The binder covers a patch on a bacterial methylated-DNA--protein-cysteine methyltransferase where a loop rich in hydrophobic side chains runs between helices bearing charged and polar ones. All that is said here about binding, structures and outcomes alike, comes from computed predictions rather than measurements.

Target sequence: MKYTRKYNSPIGLLTLASDGDSLTGLWIEGQAYFPKIDQTVLKKDDLPIFHETISWLETYFQGENPGFIPPISLKGTEFRKQVWNVLAEIPYGELITYGEIARQVSQNKNGKYVSPRAVGGAVGHNPISIIIPCHRVIGVDNRLTGYAGGLDVKIKLLEYEKIDSSRYRR

Starting nanobody (VHH): QLQLVESGGGLVQAGGSMRLSCAASGSLAKYQVGWHRQAPGKQRELVAAIKGDSTYYDDSVKGRFTISRDNTKNTVYLQMNSLKVEDTAVYYCARYELPAGITDFYWGQGTQVTVSS

The predicted pose of the binder on its target:
Amino acid sequence: MKYTRKYNSPIGLLTLASDGDSLTGLWIEGQAYFPKIDQTVLKKDDLPIFHETISWLETYFQGENPGFIPPISLKGTEFRKQVWNVLAEIPYGELITYGEIARQVSQNKNGKYVSPRAVGGAVGHNPISIIIPCHRVIGVDNRLTGYAGGLDVKIKLLEYEKIDSSRYRR
Amino acid sequence: QLQLVESGGGLVQAGGSMRLSCAASGSLAKYQVGWHRQAPGKQRELVAAIKGDSTYYDDSVKGRFTISRDNTKNTVYLQMNSLKVEDTAVYYCARYELPAGITDFYWGQGTQVTVSS
């Protein structure tokens, strides 16, 4: 990452990161796996990619599906990128389980076994909160299980998408 | 490997119109396709995008530019009206790769648009 910007949102302070052309990070203040930001990384509020991302977030927090994805550049293991690709396809307002993600990743690996626990690790390391929708992933028996930004934030995000969070277990 | 070829750029006077085309060697139908631009000394910016029936426009071009798609020709268009000198840039077409990788873009070589006063 070369650049960062802060954004005040209804779920708390967000940190955006970019390489200049693409979004490389979106993190919630206080979340698990918040990266250490190198002193060489510059604050830059006026990058087009940050404007594009904030436009996406503003639509989202109005309770609407933004309908597009800003340019994104992800770094991670092949396994993590495969999981994140499955996350990115989860439709707005819909949920899937860790087991279903494991099944889809397994199909992309010619049927090799993929454990739901390994999927959970990759889901938790999502570098682009909200836009890659790891908050749309639940456990068995309608369990919310966890979220890198905490369960209160997860519930707020689900409610923005008009999901009745009272149907799911903490 | 997917190839994207932009065309339709050139010189136009302010207030004029121009249509850019992005022809693909493969299908664009299920993908997000974006028009980006880069002016001298500036970062590349997303101008417009289309995915299914959804469209996005940067505020600087909203109401003036229209993105559209012809799936039978594997082509995406950018109609640019009421052009301003500030629209001068190289315009790039990009297909966003989903689900194989959000990070994988297929870019064209770009087409120059120059708006003179």

Numbering is sequential along each chain and follows no antibody scheme. Target residues are labelled as such, and all others are the binder's. Each variant is built on and compared with the template, the best design up to that point.

Y96W with F105L, both in CDR3, ranks lower than the starting template. Y96 rests against target P71, while the larger tryptophan also reaches target F68 and P70 and hydrogen bonds to the backbone of target I69. L105 keeps the phenylalanine's contact with target P71 and adds target D21. These added contacts do not explain the decline.

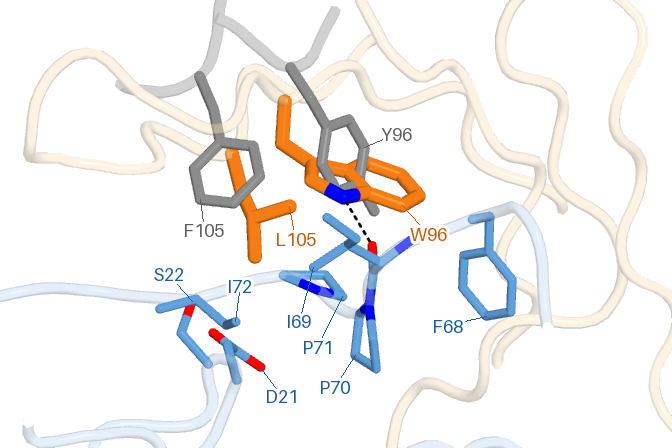
Y96W and F105L near target D21, F68, I69, P70 and P71, with old side chains in gray, new ones in orange and target residues in blue. Dashes in these pictures mark polar contacts in a single prediction; the text counts only contacts that most of the models share.

Y96F alone is expected to reduce affinity. The tyrosine lies against target P71, but the phenylalanine variant cannot be placed reliably. Only a hydroxyl separates the two, which suggests that this polar group matters.

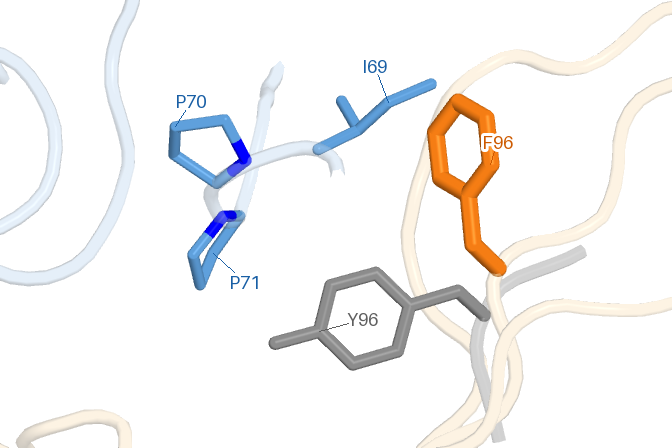
Y96F beside target I69, P70 and P71.

With Y56E and D58G in CDR2, computed binding goes down sharply. In the template, Y56 leans on target F68 and D58 grazes target H51; the variant has no dependable binding mode. Trading a ring for a carboxylate next to a phenylalanine is a plausible cost, though the effects of the two mutations cannot be separated.

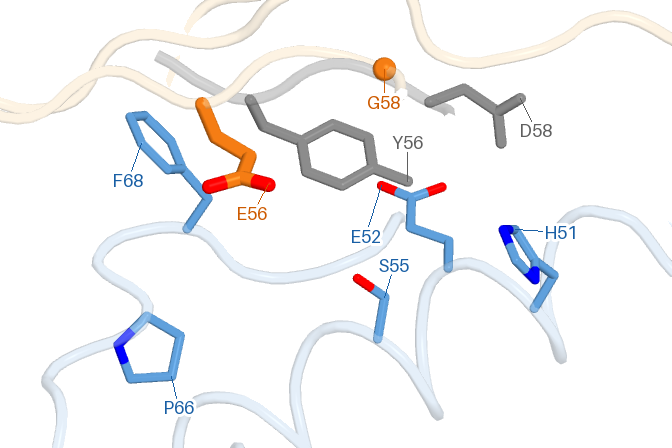
Y56E and D58G with target H51, E52, S55 and F68.

Y56H ranks higher and becomes the template. Histidine preserves the tyrosine's packing against target F68 and adds a hydrogen bond to target E52. A small polar ring seems well suited to this border between aromatic and acidic surface, even though D58 now sits near the like charge of target E52.

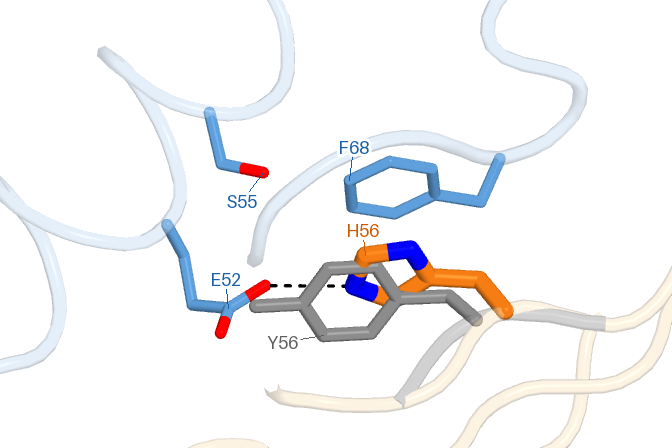
Y56H among target E52, S55 and F68.

H56Q with D58L is expected to reduce affinity greatly. Glutamine still touches target F68 but loses the hydrogen bond to target E52. Leucine removes the like-charge pairing at position 58 and forms no lasting contact of its own. Nearby, A49, K51 and S54 meet target F68, while L46 leaves it and S54 leaves target G67. Any relief from repulsion apparently fails to cover the losses.

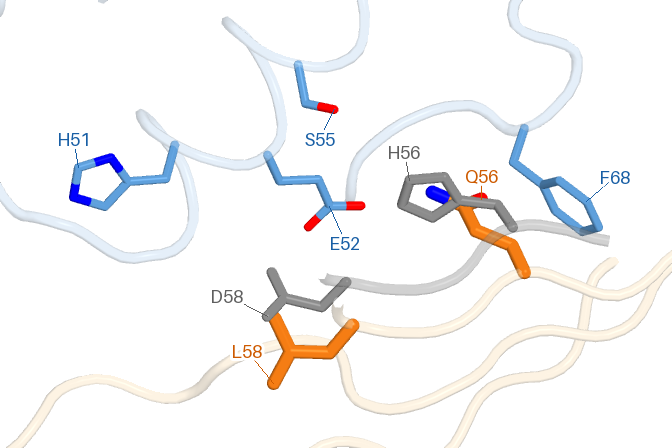
H56Q and D58L facing target H51, E52, S55 and F68.

The CDR3 pair Y96L and G101I ranks far lower. In the template, Y96 only brushes target I69, P70 and P71, and G101 just reaches target N85. The variant's placement is uncertain, and such light contacts do little to explain so large a drop.

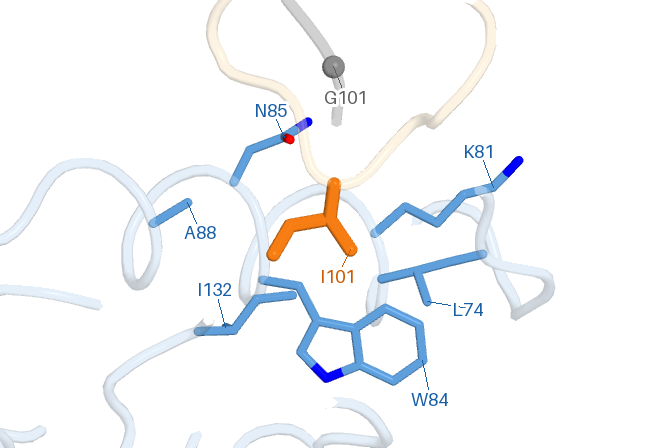
G101I near target L74, K81, W84 and N85, with the variant laid onto the template's pose.

Computed binding goes down with G52D and H56F in CDR2. Binder position 52 makes no consistent contact as either glycine or aspartate. F56 stays against target F68 but cannot hydrogen bond to target E52. Q43 also parts from target G20, and D58 from target E52. The result fits a preference for a polar ring at 56, although G52D may contribute.

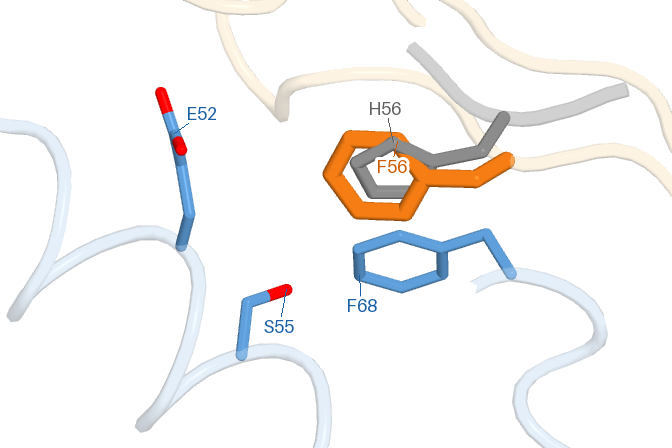
H56F next to target E52, S55 and F68.

K51L and S54Q, also in CDR2, are together expected to reduce affinity substantially. The template's K51 forms a salt bridge with target E89, and S54 fits against target G67. Leucine cannot keep the ion pair and glutamine may be too long for the space, but the variant is too poorly placed to confirm either idea.

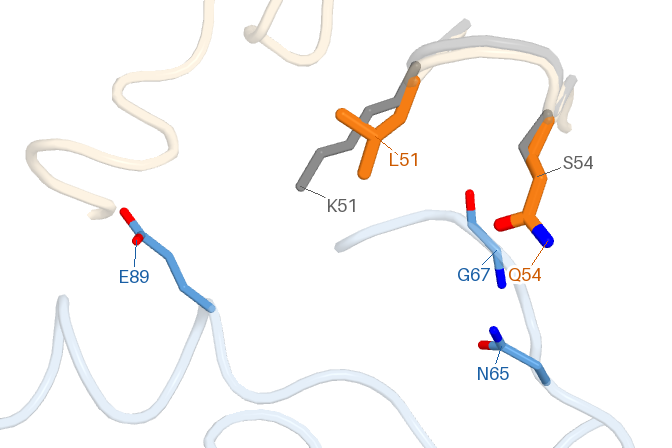
K51L and S54Q with target N65, G67 and E89.

Combining S54D in CDR2 with F105R in CDR3 leaves computed binding about the same, and the template stays. D54 gives up the contact with target G67, while R105 exchanges packing on target P71 for a hydrogen bond to target S22. Hydrogen bonds appear from Q43 to target Y3 and from Y96 to the backbone of target I72, but Q32 loses its bond to the backbone of target I69. L46 shifts its packing from target E52 to target P71. Gains and losses seem to cancel.

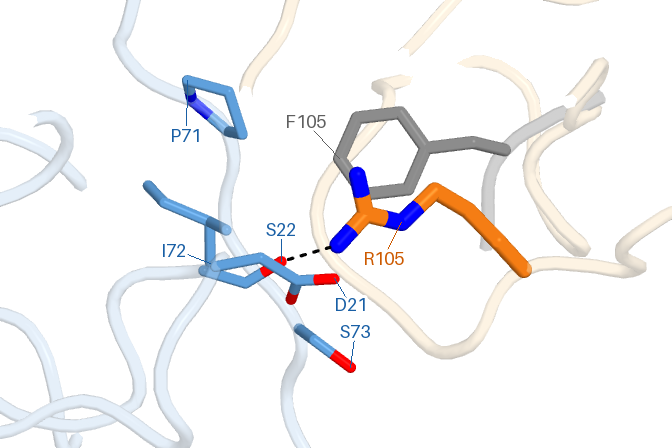
F105R beside target D21, S22 and P71.

The variant with Q32I in CDR1 and T103Q in CDR3 ranks much lower. Q32 lies against target F68 and hydrogen bonds to the backbone of target I69, and T103 contacts target L74 and K81. No trustworthy pose emerges after the change. An isoleucine side chain cannot make the glutamine's hydrogen bond, which may be part of the cost.

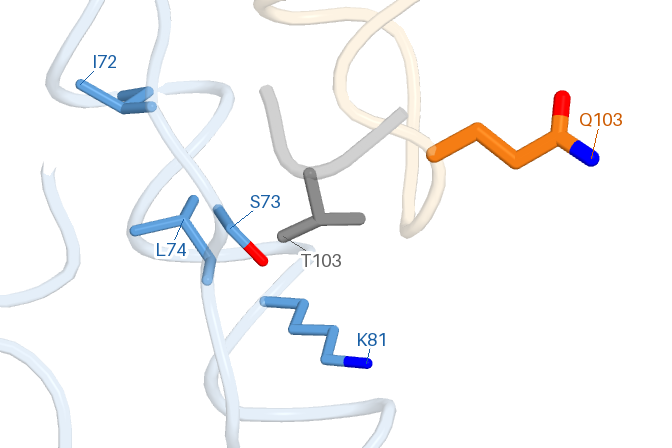
T103Q near target I72, S73, L74 and K81.

With P99R and A100N in CDR3, computed binding goes up sharply, and both enter the template. Their own contacts are faint: position 99 goes from skimming target E89 to skimming target N85, and position 100, already near target N85, now also brushes target E78 and K81. The binder's pose shifts, however. G101 forms a backbone-to-backbone hydrogen bond with target L74, T103 settles on target P71, and D58 moves away from target E52, though D59 approaches the like charge of target E58. The gain probably comes from this reseating, and neither mutation can be credited alone.

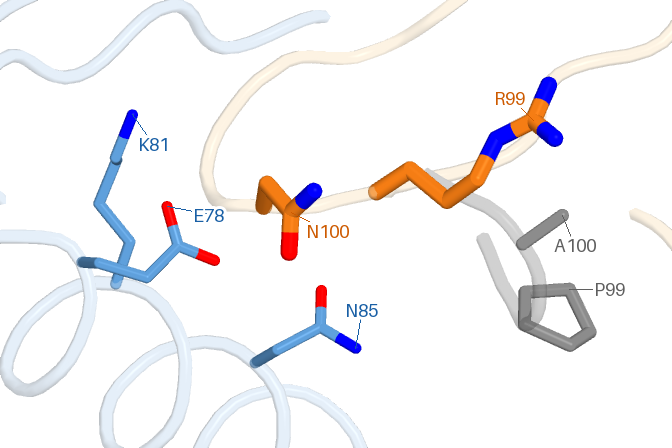
P99R and A100N near target E78, K81 and N85, with the earlier binder laid onto the variant's pose.

D58R in CDR2 with T103V in CDR3 is expected to reduce affinity by a wide margin. In the current pose D58 hydrogen bonds to target H51, which arginine hardly reaches. T103 rests on target P71 and bonds to the backbone of target I72 through both its own backbone and its hydroxyl, whereas valine merely packs against target I72. The bond from G101 to target L74 also disappears. Lost hydrogen bonding is the likely cause.

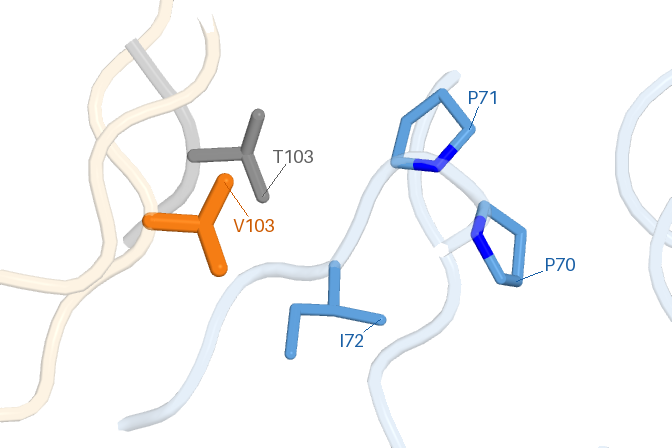
T103V alongside target P70, P71 and I72.

G101L with F105L, both in CDR3, ranks higher and is carried forward. L101 retains the backbone bond to target L74 and adds a side chain that nestles among target L74, K81, W84 and N85. L105 covers target P71, as the phenylalanine does. N100 gains a hydrogen bond to target N85, while L46 loses touch with target F68. Burying the leucine at 101 is the more obvious explanation, but no variant isolates it.

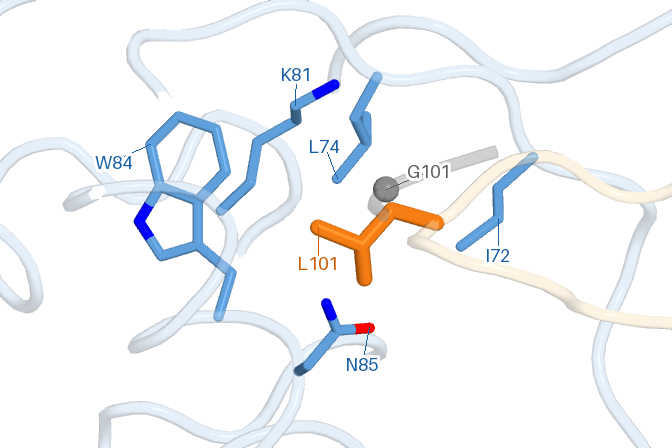
G101L among target L74, K81, W84 and N85.

S54G in CDR2 with L98F in CDR3 ranks about level with the template and is not kept. Glycine loosens the contact with target G67, and F98 adds target A88 to the leucine's contact with target I72. L46 and A49 meet target F68, and K51 meets target I69. The extra packing brings no clear predicted benefit.

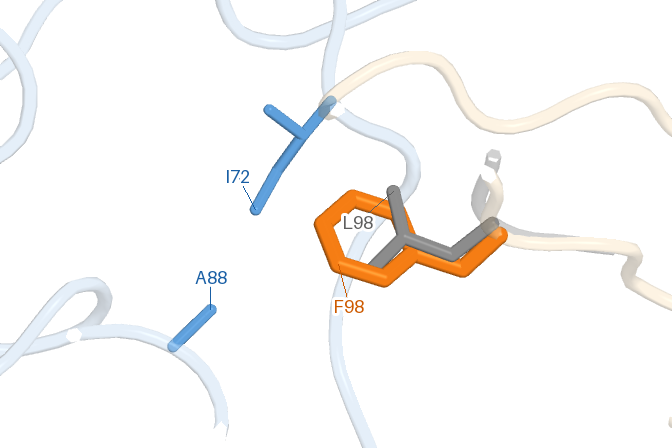
L98F with target I72 and A88.

Computed binding goes down steeply with Q32F in CDR1 and L101H in CDR3. The variant has no well-defined pose, so the reasons must be inferred from the template. Phenylalanine cannot reproduce the hydrogen bond from Q32 to the backbone of target I69, and histidine may fit less well than leucine against target L74 and W84.

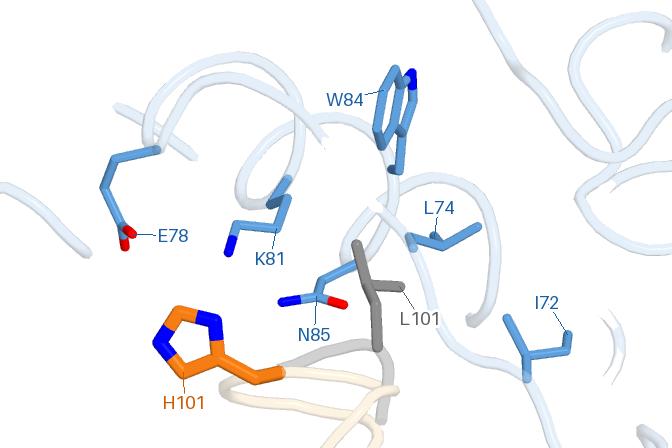
L101H near target L74, K81, W84 and N85.

Q32Y by itself ranks far lower. Tyrosine keeps the contact with target F68 and extends to target G67, and H56 gains packing and a hydrogen bond with target S55. The glutamine's bond to the backbone of target I69 is gone, however. That bond appears to be worth more than the added contacts, in line with the isoleucine and phenylalanine variants at this position.

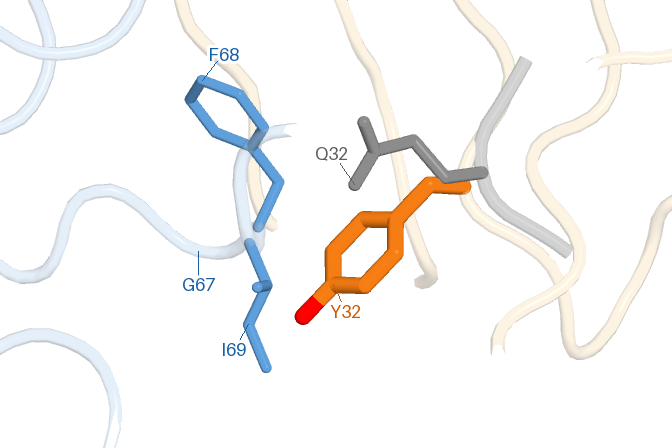
Q32Y beside target G67, F68 and I69.

The best design overall carries Y56H, P99R, A100N, G101L and F105L. It ranks far higher than the starting nanobody, and its interface is predicted with confidence.

Final sequence: QLQLVESGGGLVQAGGSMRLSCAASGSLAKYQVGWHRQAPGKQRELVAAIKGDSTHYDDSVKGRFTISRDNTKNTVYLQMNSLKVEDTAVYYCARYELRNLITDLYWGQGTQVTVSS

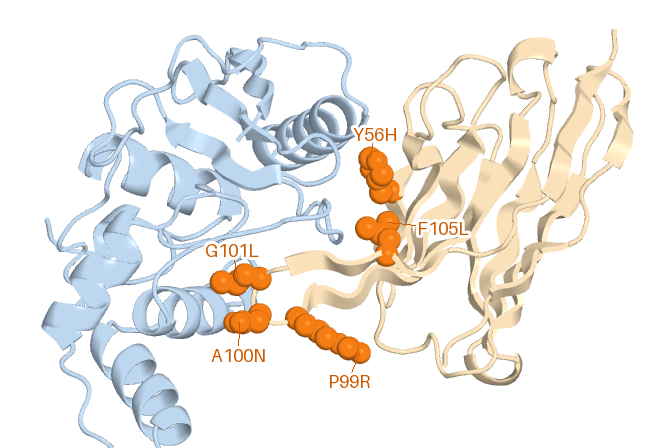
The final complex, with the target in pale blue, the binder in pale orange and the side chains that differ from the start as orange spheres.

The predictions favor a binder that covers the target loop from G67 to L74 while hydrogen bonding to its backbone. Glutamine at 32 does both, at target F68 and I69, and threonine at 103 does the same at target P71 and I72. In CDR3, the favored arrangement has R99 and N100 together, followed by a leucine at 101 that bonds to the backbone of target L74 and packs toward target W84. Tyrosine is preferred at 96, against target P71, whereas 98 and 105 appear to accept either leucine or phenylalanine.

In CDR2, the models prefer histidine at 56 against target F68, although its hydrogen bond to target E52 is not a steady feature of the final interface. Aspartate at 58 bonds to target H51, and framework residues Q43, E45 and L46 complete the footprint at target P48 and E52.

The predictions argue against hydrophobic or aromatic side chains at 32 and against removing the hydroxyl at 96. Replacing K51, D58 or T103 also looks risky, though each is changed only alongside another mutation. Above all, they disfavor giving up a hydrogen bond to the target loop's backbone merely for more packing.